A tryptophan on a helix, flanked by phenylalanine, leucine and glutamate side chains, was the landmark of this site on an M1 family aminopeptidase from Deinococcus. The sequence used may be just one domain of the enzyme.

Target: MTPANWQDIWLSEGFATYFEDLWVARDAASLKQRVLTRLNKAQASRMPAPYVTLRHDLFAPRVYQRGALVLHALRATVGDAAFQRFLRGYYQRFAYKNVSTPDFIRAAAELTGKPSVTLMLQRWIYDAVMPPFPKS

Starting nanobody: QVQLVESGGGLVQAGGSLRLSCAASGYTVRDLNMGWYRQAPGKERELVAGIIPLFGFIYYADSVKGRFTISRDNAKNTVYLQMNSLKPEDTAVYYCAARELLDLDNDYWGQGTQVTVSS

Co-folded model of the target and the binder:
């Protein structure tokens, strides 16, 4: 699956960075620490939203760092079971297709069964100021 | 229940190539995240390459990018690591590992295969 438009590049790079976090982490505690490091860096640098509006930002840190944090925040919000249902259904729905940011948000709300994630994802993907990370 | 068996290790001169195989039983490789780790004497085990078959996502450690290629064959229930342009620092025991998608605390490991790269 590929981004529908160049502004949606965070989808491919955010997913890639998210799965890299899973593979590099040795256990759940190490993953939590990697996420905290990303959060602290993004907040300290006031890193802008992952959705890009300027072509020269296509490979800027915002795409990777804030992009991965969208997925970590979604997982923290919906829990592992719902997040795994989302991942499997998202792949089935968009395998070999182009996907836009609105497609991603719609799929997340549908596949998790939690319509409230729509607003949460809109804030995480579009807002210049990063929202607070969901608490357990 | 899941069993992983590595093969294809050996002794090779620097610049040479080897292909490691990891045959899985008890599960299909399609359903598990699969990866290759290595451990040199006196060092901690490190991730070399990983594959998430459901998404086709592939990870490589920086030290092996461009030289190593991970792949899978679902019909043979096997994951491969093609290692090219080998260096003495690649000398290690290579382990195949498997994980469920989100459960980082429940790993399956092979017994390992030795790779020795002479200068």
């Amino acid at each position: 699956m590929t981004p529908a438009n160049w502004q949606d590049i965070w989808l491919s790079e955010g997913f890639a960075t998210y799965f890299e976090d899973l593979w590099v982490a040795r256990d759940a505690a190490s993953l939590k620490q990697r996420v905290l490091t990303r959060l602290n860096k993004a907040q300290a640098s006031r890193m802008p939203a992952p959705y890009v509006t300027l072509r020269h930002d296509l490979f800027a840190p915002r795409v990777y760092q804030r992009g991965a944090l969208v997925l970590h925040a979604l997982r923290a919000t919906v829990g592992d079971a719902a997040f795994q249902r989302f991942l499997r259904g998202y792949y089935q729905r968009f395998a070999y297709k182009n996907v836009s940011t609105p497609d991603f948000i719609r799929a997340a709300a549908e596949l998790t069964g939690k319509p409230s994630v729509t607003l949460m994802l809109q804030r995480w993907i579009y807002d210049a100021v990063m929202p607070p990370f969901p608490k357990s | 229940q899941v069993q992983l068996v590595e093969s294809g290790g050996g002794l090779v001169q620097a610049g040479g190539s080897l292909r490691l195989s990891c045959a899985a039983s008890g599960y299909t490789v399609r359903d598990l995240n699969m990866g290759w780790y290595r451990q040199a004497p006196g060092k901690e085990r490190e991730l070399v390459a990983g594959i998430i078959p459901l998404f086709g996502f592939i990870y490589y450690a920086d030290s092996v990018k461009g030289r190593f290629t991970i792949s899978r064959d679902n019909a043979k229930n096997t994951v491969y690591l093609q290692m090219n342009s080998l260096k003495p620092e690649d000398t290690a025991v290579y382990y195949c590992a498997a994980r469920e998608l989100l459960d980082l605390d429940n790993d399956y490991w092979g017994q390992g295969t030795q790779v020795t790269v002479s200068s």

Structures and outcomes alike were computed: a prediction of each interface, rather than an experiment, decided how a design fared. Residues are numbered sequentially along each chain, not by an antibody scheme.

The starting nanobody laid CDR2 across target F19, W23 and Y91, while CDR3 reached target residues 22 to 28 and the helices bearing R75 and Q84. Each candidate was built from, and compared with, the best design so far, called the template.

## Candidate 1: positions 57 and 99

F57G removed a CDR2 ring that lay against target A16, F19, E20 and W23. R99F replaced a CDR3 arginine that hydrogen-bonded to the backbone of target L22, A25 and R26. The model said the pair weakened the interface, and the template stayed. No reliable pose emerged. Glycine offers almost no packing surface and a phenyl ring cannot donate hydrogen bonds, so either change could have been responsible.

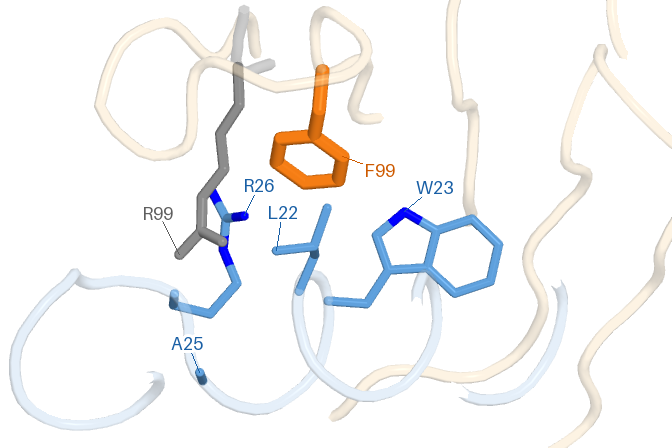
R99F near target L22, W23, A25 and R26, with the old side chain gray, the new one orange and the target's residues blue. These views use one predicted model apiece and draw its polar contacts as dashes; only those that persist from model to model count as bonds in the text.

## Candidate 2: positions 50, 52, 99 and 105

This candidate combined G50D, I52T, R99I and D105V. G50 had grazed target W23, I52 had rested on F19 and W23, and R99 and D105 had bonded to the target backbone, the latter at A28. Against the template, the variant lost heavily on predicted affinity and could not be placed with confidence. Trading the polar CDR3 side chains for hydrocarbon was one possible cause, and crowding an acid against target W23 another.

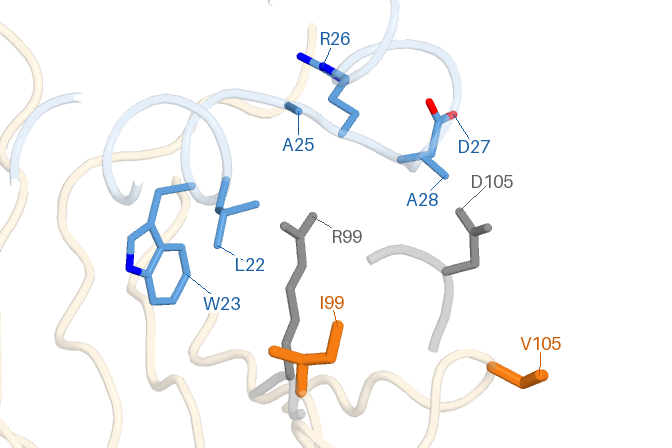
R99I and D105V laid onto the template's pose, near target L22, W23 and A25 to A28.

## Candidate 3: positions 52 and 59

I52T shortened the side chain on target F19 and W23, and Y59H replaced a tyrosine lying on target E20 and V24. With both, the binder was predicted to grip better, and it became the template. T52 kept only F19, while H59 settled on W23. Binder D31 gained a salt bridge to target R88, and binder F57 moved from target E20 and W23 toward F15. The smaller side chains may have let CDR2 reseat, though neither was tested alone.

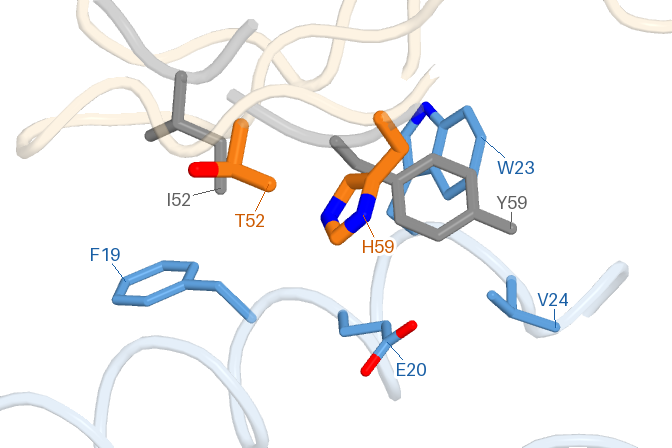
Y59H and I52T beside target F19, E20, W23 and V24.

## Candidate 4: position 57

F57N put a small amide in place of the ring now covering target F15, A16 and F19. The model said this greatly weakened the interface, and it found no dependable pose. This template apparently relied on the ring to cover that nonpolar patch.

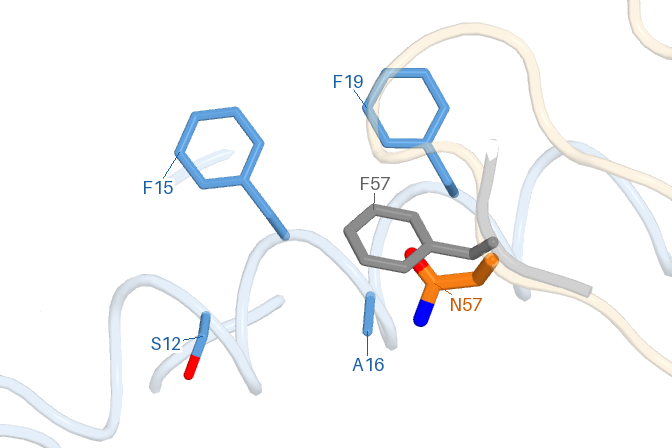
F57N laid onto the template's pose, near target S12, F15, A16 and F19.

## Candidate 5: positions 50 and 102

G50L added bulk at the edge of target W23. L102K replaced a leucine that nestled among target R75, D80, F83 and Q84 and bonded to R75 through its backbone. The variant fell far behind the template in predicted affinity, with its placement uncertain. Lysine may have been a poor fit between an arginine and a phenyl ring, or position 50 may have lacked room.

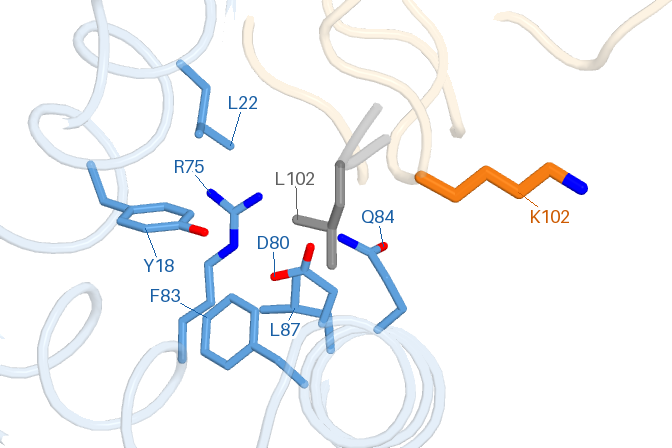
L102K among target Y18, L22, R75, D80, F83, Q84 and L87.

## Candidate 6: positions 50, 51, 53 and 57

G50D, I51V, P53S and F57I all fell in CDR2. G50 and I51 had only brushed target W23, P53 had touched F19, and F57 had covered F15, A16 and F19. The predicted grip was much worse, and no convincing pose formed. So many changes could have reshaped the loop, and none could be singled out.

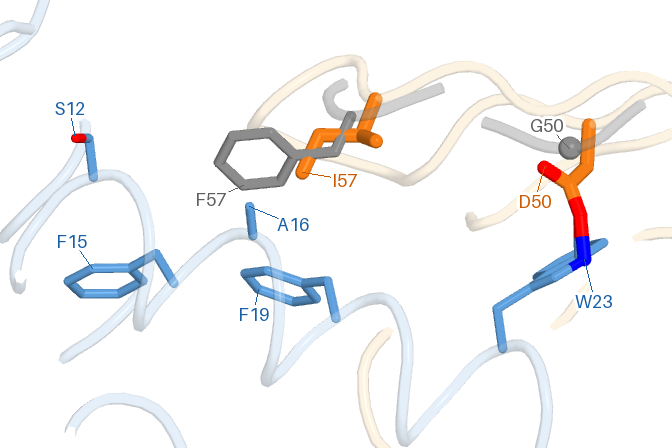
F57I and G50D near target S12, F15, A16, F19 and W23.

## Candidate 7: positions 59 and 102

H59W enlarged the ring on target W23, and L102E put an acid in place of the leucine between target R75, D80, F83 and Q84. The model said the interface was much weaker and gave no trustworthy pose. Glutamate could pair with R75 but would also face D80. Both charges had now fared badly at 102, suggesting a preference for hydrocarbon, although each came with a bulky change elsewhere.

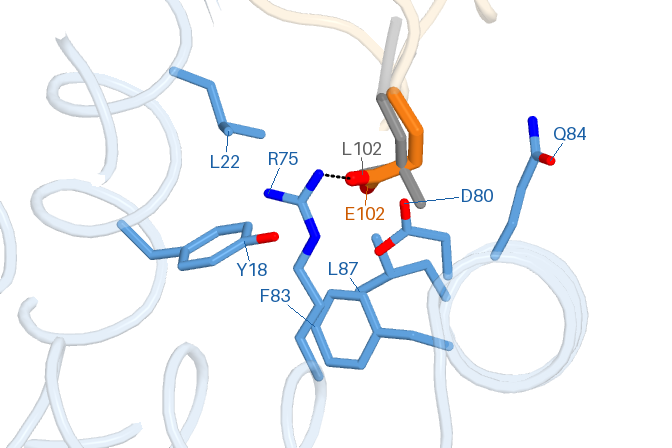
L102E among target Y18, L22, R75, D80, F83, Q84 and L87.

## Candidate 8: positions 27, 34, 99 and 101

The changes were Y27G, M34L, R99Q and L101S. Y27 and M34 had skimmed target R88 and W23 respectively. R99 had bonded to the backbone of target L22, W23 and A25, and L101 had leaned on F19, Q84 and L87. The variant lost by a wide margin on predicted affinity, and its pose was unresolved. Glutamine's shorter reach and serine's smaller surface were plausible causes, as was a disturbed CDR1.

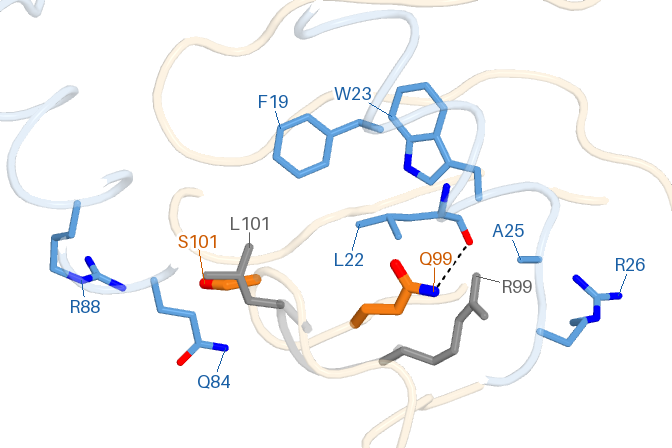
R99Q and L101S near target F19, L22, W23, A25, R26, Q84 and R88.

## Candidate 9: positions 54 and 57

L54F replaced a leucine against target L87, R88 and Y91, while F57D replaced the ring on target F15, A16 and F19. The binder was predicted to grip far worse and had no settled pose. Given candidate 4, a charge on that nonpolar patch was the likelier cause.

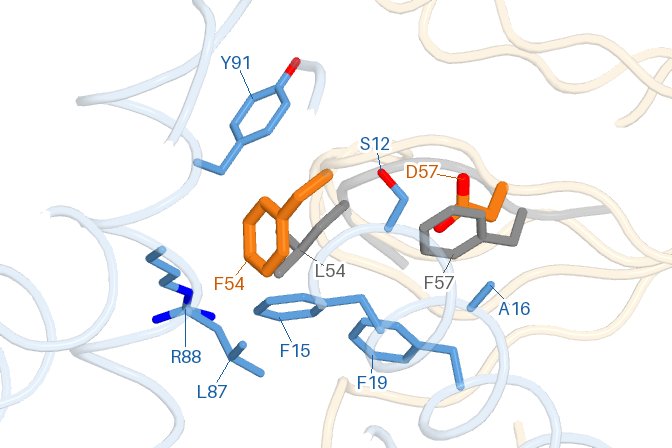
L54F and F57D near target S12, F15, A16, F19, L87, R88 and Y91.

## Candidate 10: position 54

L54W alone enlarged the side chain lying on target L87, R88 and Y91. The model said it strengthened the interface, and it was carried forward. W54 packed against R88 and Y91, while binder D31 lost its salt bridge to R88. A broad indole suits the flat faces of arginine and tyrosine, which probably outweighed that loss.

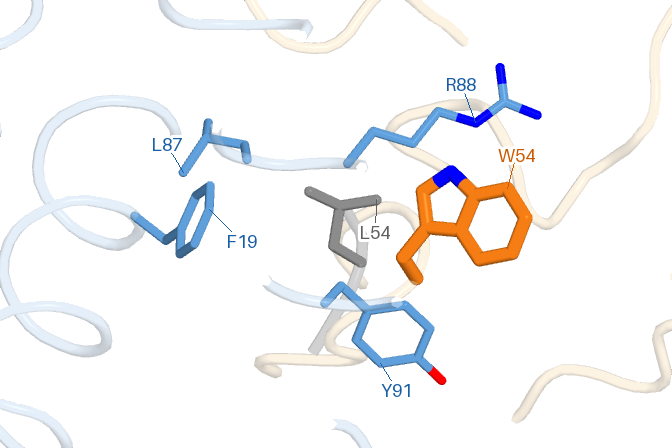
L54W beside target F19, L87, R88 and Y91.

## Candidate 11: position 105

D105Y replaced an aspartate that bonded to the backbone of target A28 but sat near the like charge of target D27. Against the template, the variant lost badly on predicted affinity. Y105 merely rested on A28. Relief from the repulsion apparently did not make up for the lost hydrogen bond or the added bulk.

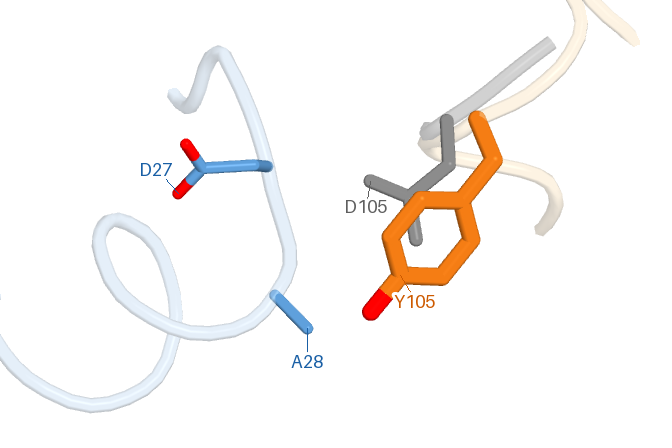
D105Y beside target D27 and A28.

## Candidate 12: positions 52, 57, 104 and 106

T52I, F57N, L104Y and N106Y came together. T52 had touched target F19, F57 had covered F15, A16 and F19, L104 had lain on D27 and L31, and N106 had made no lasting contact. The predicted grip improved, and this became the template.

I52 regained target W23, N57 held only F19, and Y104 spread over R26, D27, A28 and L31, while Y106 stayed free. Binder E100 gained a hydrogen bond to target Q84, and binder D105 lost both its A28 bond and its closeness to D27. F57N had been very costly alone, so the added packing at 52 and 104 may have compensated for it.

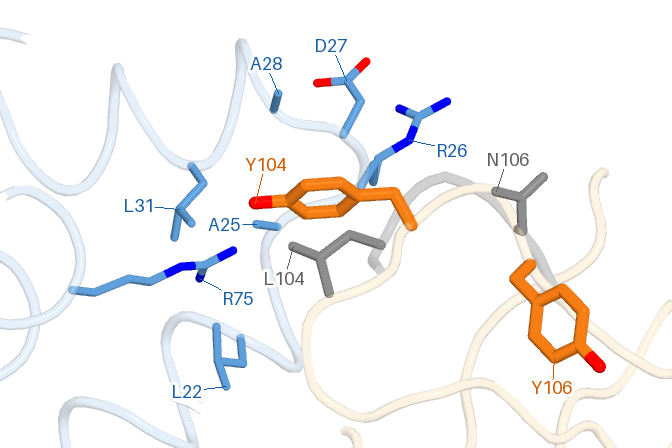
L104Y and N106Y, shown with target L22, A25 to A28, L31 and R75.

## Candidate 13: position 107

D107L changed a CDR3 residue with no stable target contact. The model said it weakened the interface sharply, so the template stayed. L107 made no contact either. Binder Y104 gained a bond to the backbone of target L22, but binder R30, I52 and H59 lost contacts with target Y91, W23 and E20 respectively. The effect was presumably indirect, through loop shape.

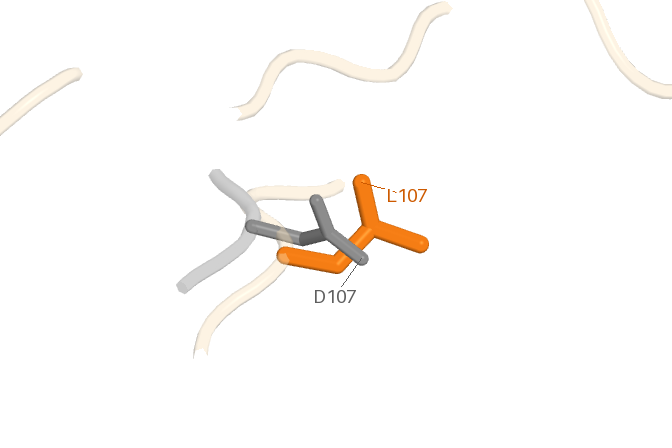
D107L, with no target residue close enough to be drawn.

## Candidate 14: positions 53 and 107

P53A was paired with D107L, and neither old residue had steadily touched the target in the template. The variant won on predicted affinity, and both changes were kept. The new side chains also stayed clear of the target, but binder R99 gained packing on target W23, L101 reached L87, and Y104 bonded to the L22 backbone. Only P53A separated this from candidate 13, so alanine helped when L107 was present. It may have loosened CDR2, though the contacts did not establish why.

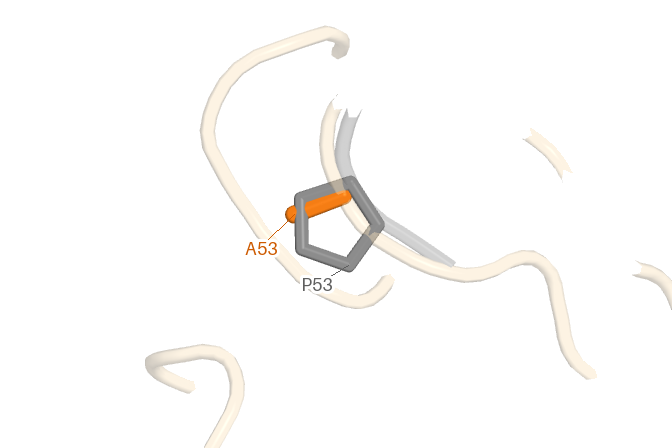
P53A, with no target residue near enough to be shown.

## Candidate 15: positions 100 and 106

E100S shortened the glutamate bonded to target Q84, and Y106R replaced a tyrosine that just skirted target W23. The binder was predicted to grip much worse. Neither new residue held a contact, and binder H59 lost its bond to target E20, while the D31 salt bridge to target R88 returned. Serine was probably too short to reach Q84, but the arginine could have contributed.

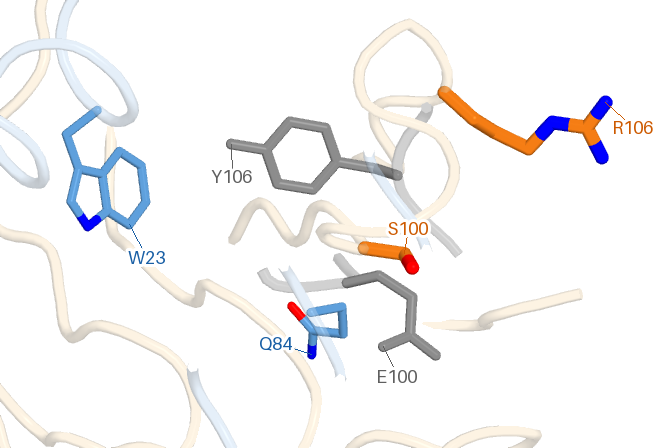
E100S and Y106R, shown with target W23 and Q84.

## Candidate 16: position 50

G50Y placed a large ring where glycine had scarcely met target W23. The model said the interface was far weaker. Y50 packed on target E20 and W23 and hydrogen-bonded to E20, but the pose shifted and binder H59 lost its hold on both. The tyrosine seemed to displace a better arrangement. Every candidate with a side chain at 50 had fared much worse, consistent with a lack of space.

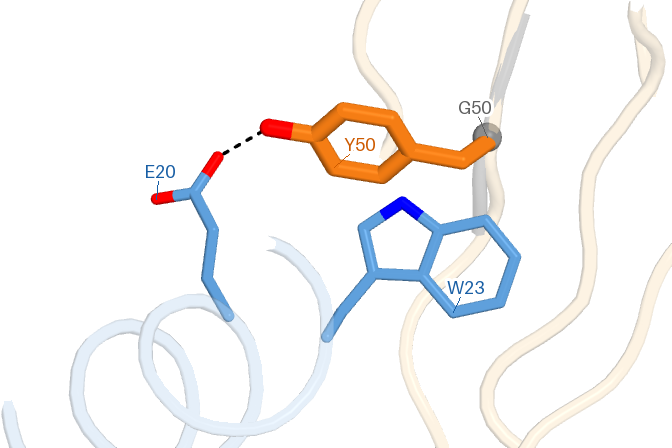
G50Y beside target E20 and W23, with the old binder laid onto the new pose.

## Candidate 17: positions 55 and 101

F55T replaced a ring surrounded by target M1, F15, F19, L87, Y90 and Y91, and L101I altered the branching of a leucine on target L87. The variant trailed the template by far in predicted affinity and yielded no credible pose. Threonine probably could not fill that aromatic pocket, although L101I was not tested separately.

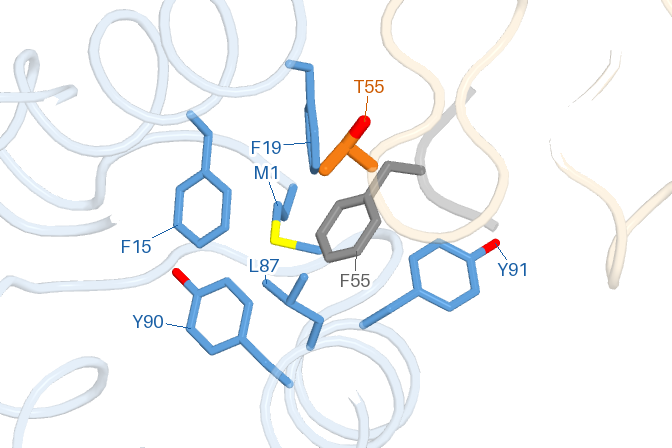
F55T laid onto the template's pose, among target M1, F15, F19, L87, Y90 and Y91.

## The resulting design

Candidate 14 was the best overall, with a confidently modelled interface and a far better predicted result than the start. It carried P53A, L54W, F57N, Y59H, L104Y, N106Y and D107L, with position 52 back at isoleucine.

Final nanobody: QVQLVESGGGLVQAGGSLRLSCAASGYTVRDLNMGWYRQAPGKERELVAGIIAWFGNIHYADSVKGRFTISRDNAKNTVYLQMNSLKPEDTAVYYCAARELLDYDYLYWGQGTQVTVSS

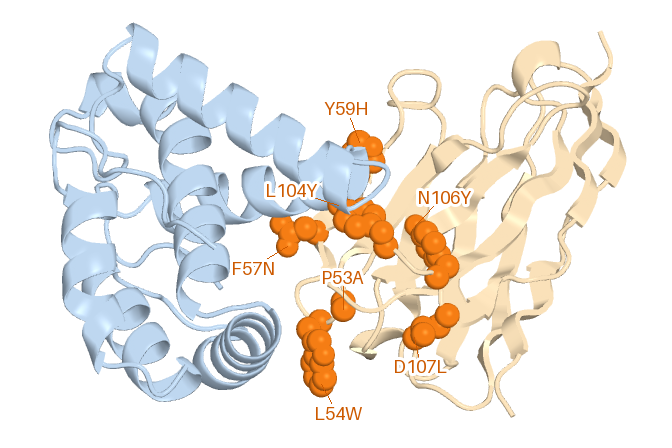
The whole final complex, with the target pale blue, the binder pale orange and side chains that differ from the start as orange spheres.

## What the target wants

The predictions favored nonpolar and aromatic cover from CDR2: isoleucine at 52 on target F19 and W23, phenylalanine at 55 in the pocket beside F19, and tryptophan at 54 against R88 and Y91. Histidine at 59 served both target E20 and W23, with glycine at 50 leaving it room.

In CDR3, the favored design had arginine at 99 and tyrosine at 104 bonding to the target L22 backbone, glutamate at 100 reaching Q84, and leucines at 101 and 102 against L87 and F83. Much of the support for these residues came from combined changes, whereas the gain from W54 was seen alone.

The predictions argued against a side chain at 50, a charge at 102, a small polar residue at 55, loss of R99 and tyrosine at 105. F57N and D107L were each costly alone and were favored only alongside other changes, so neither should be copied without its partners.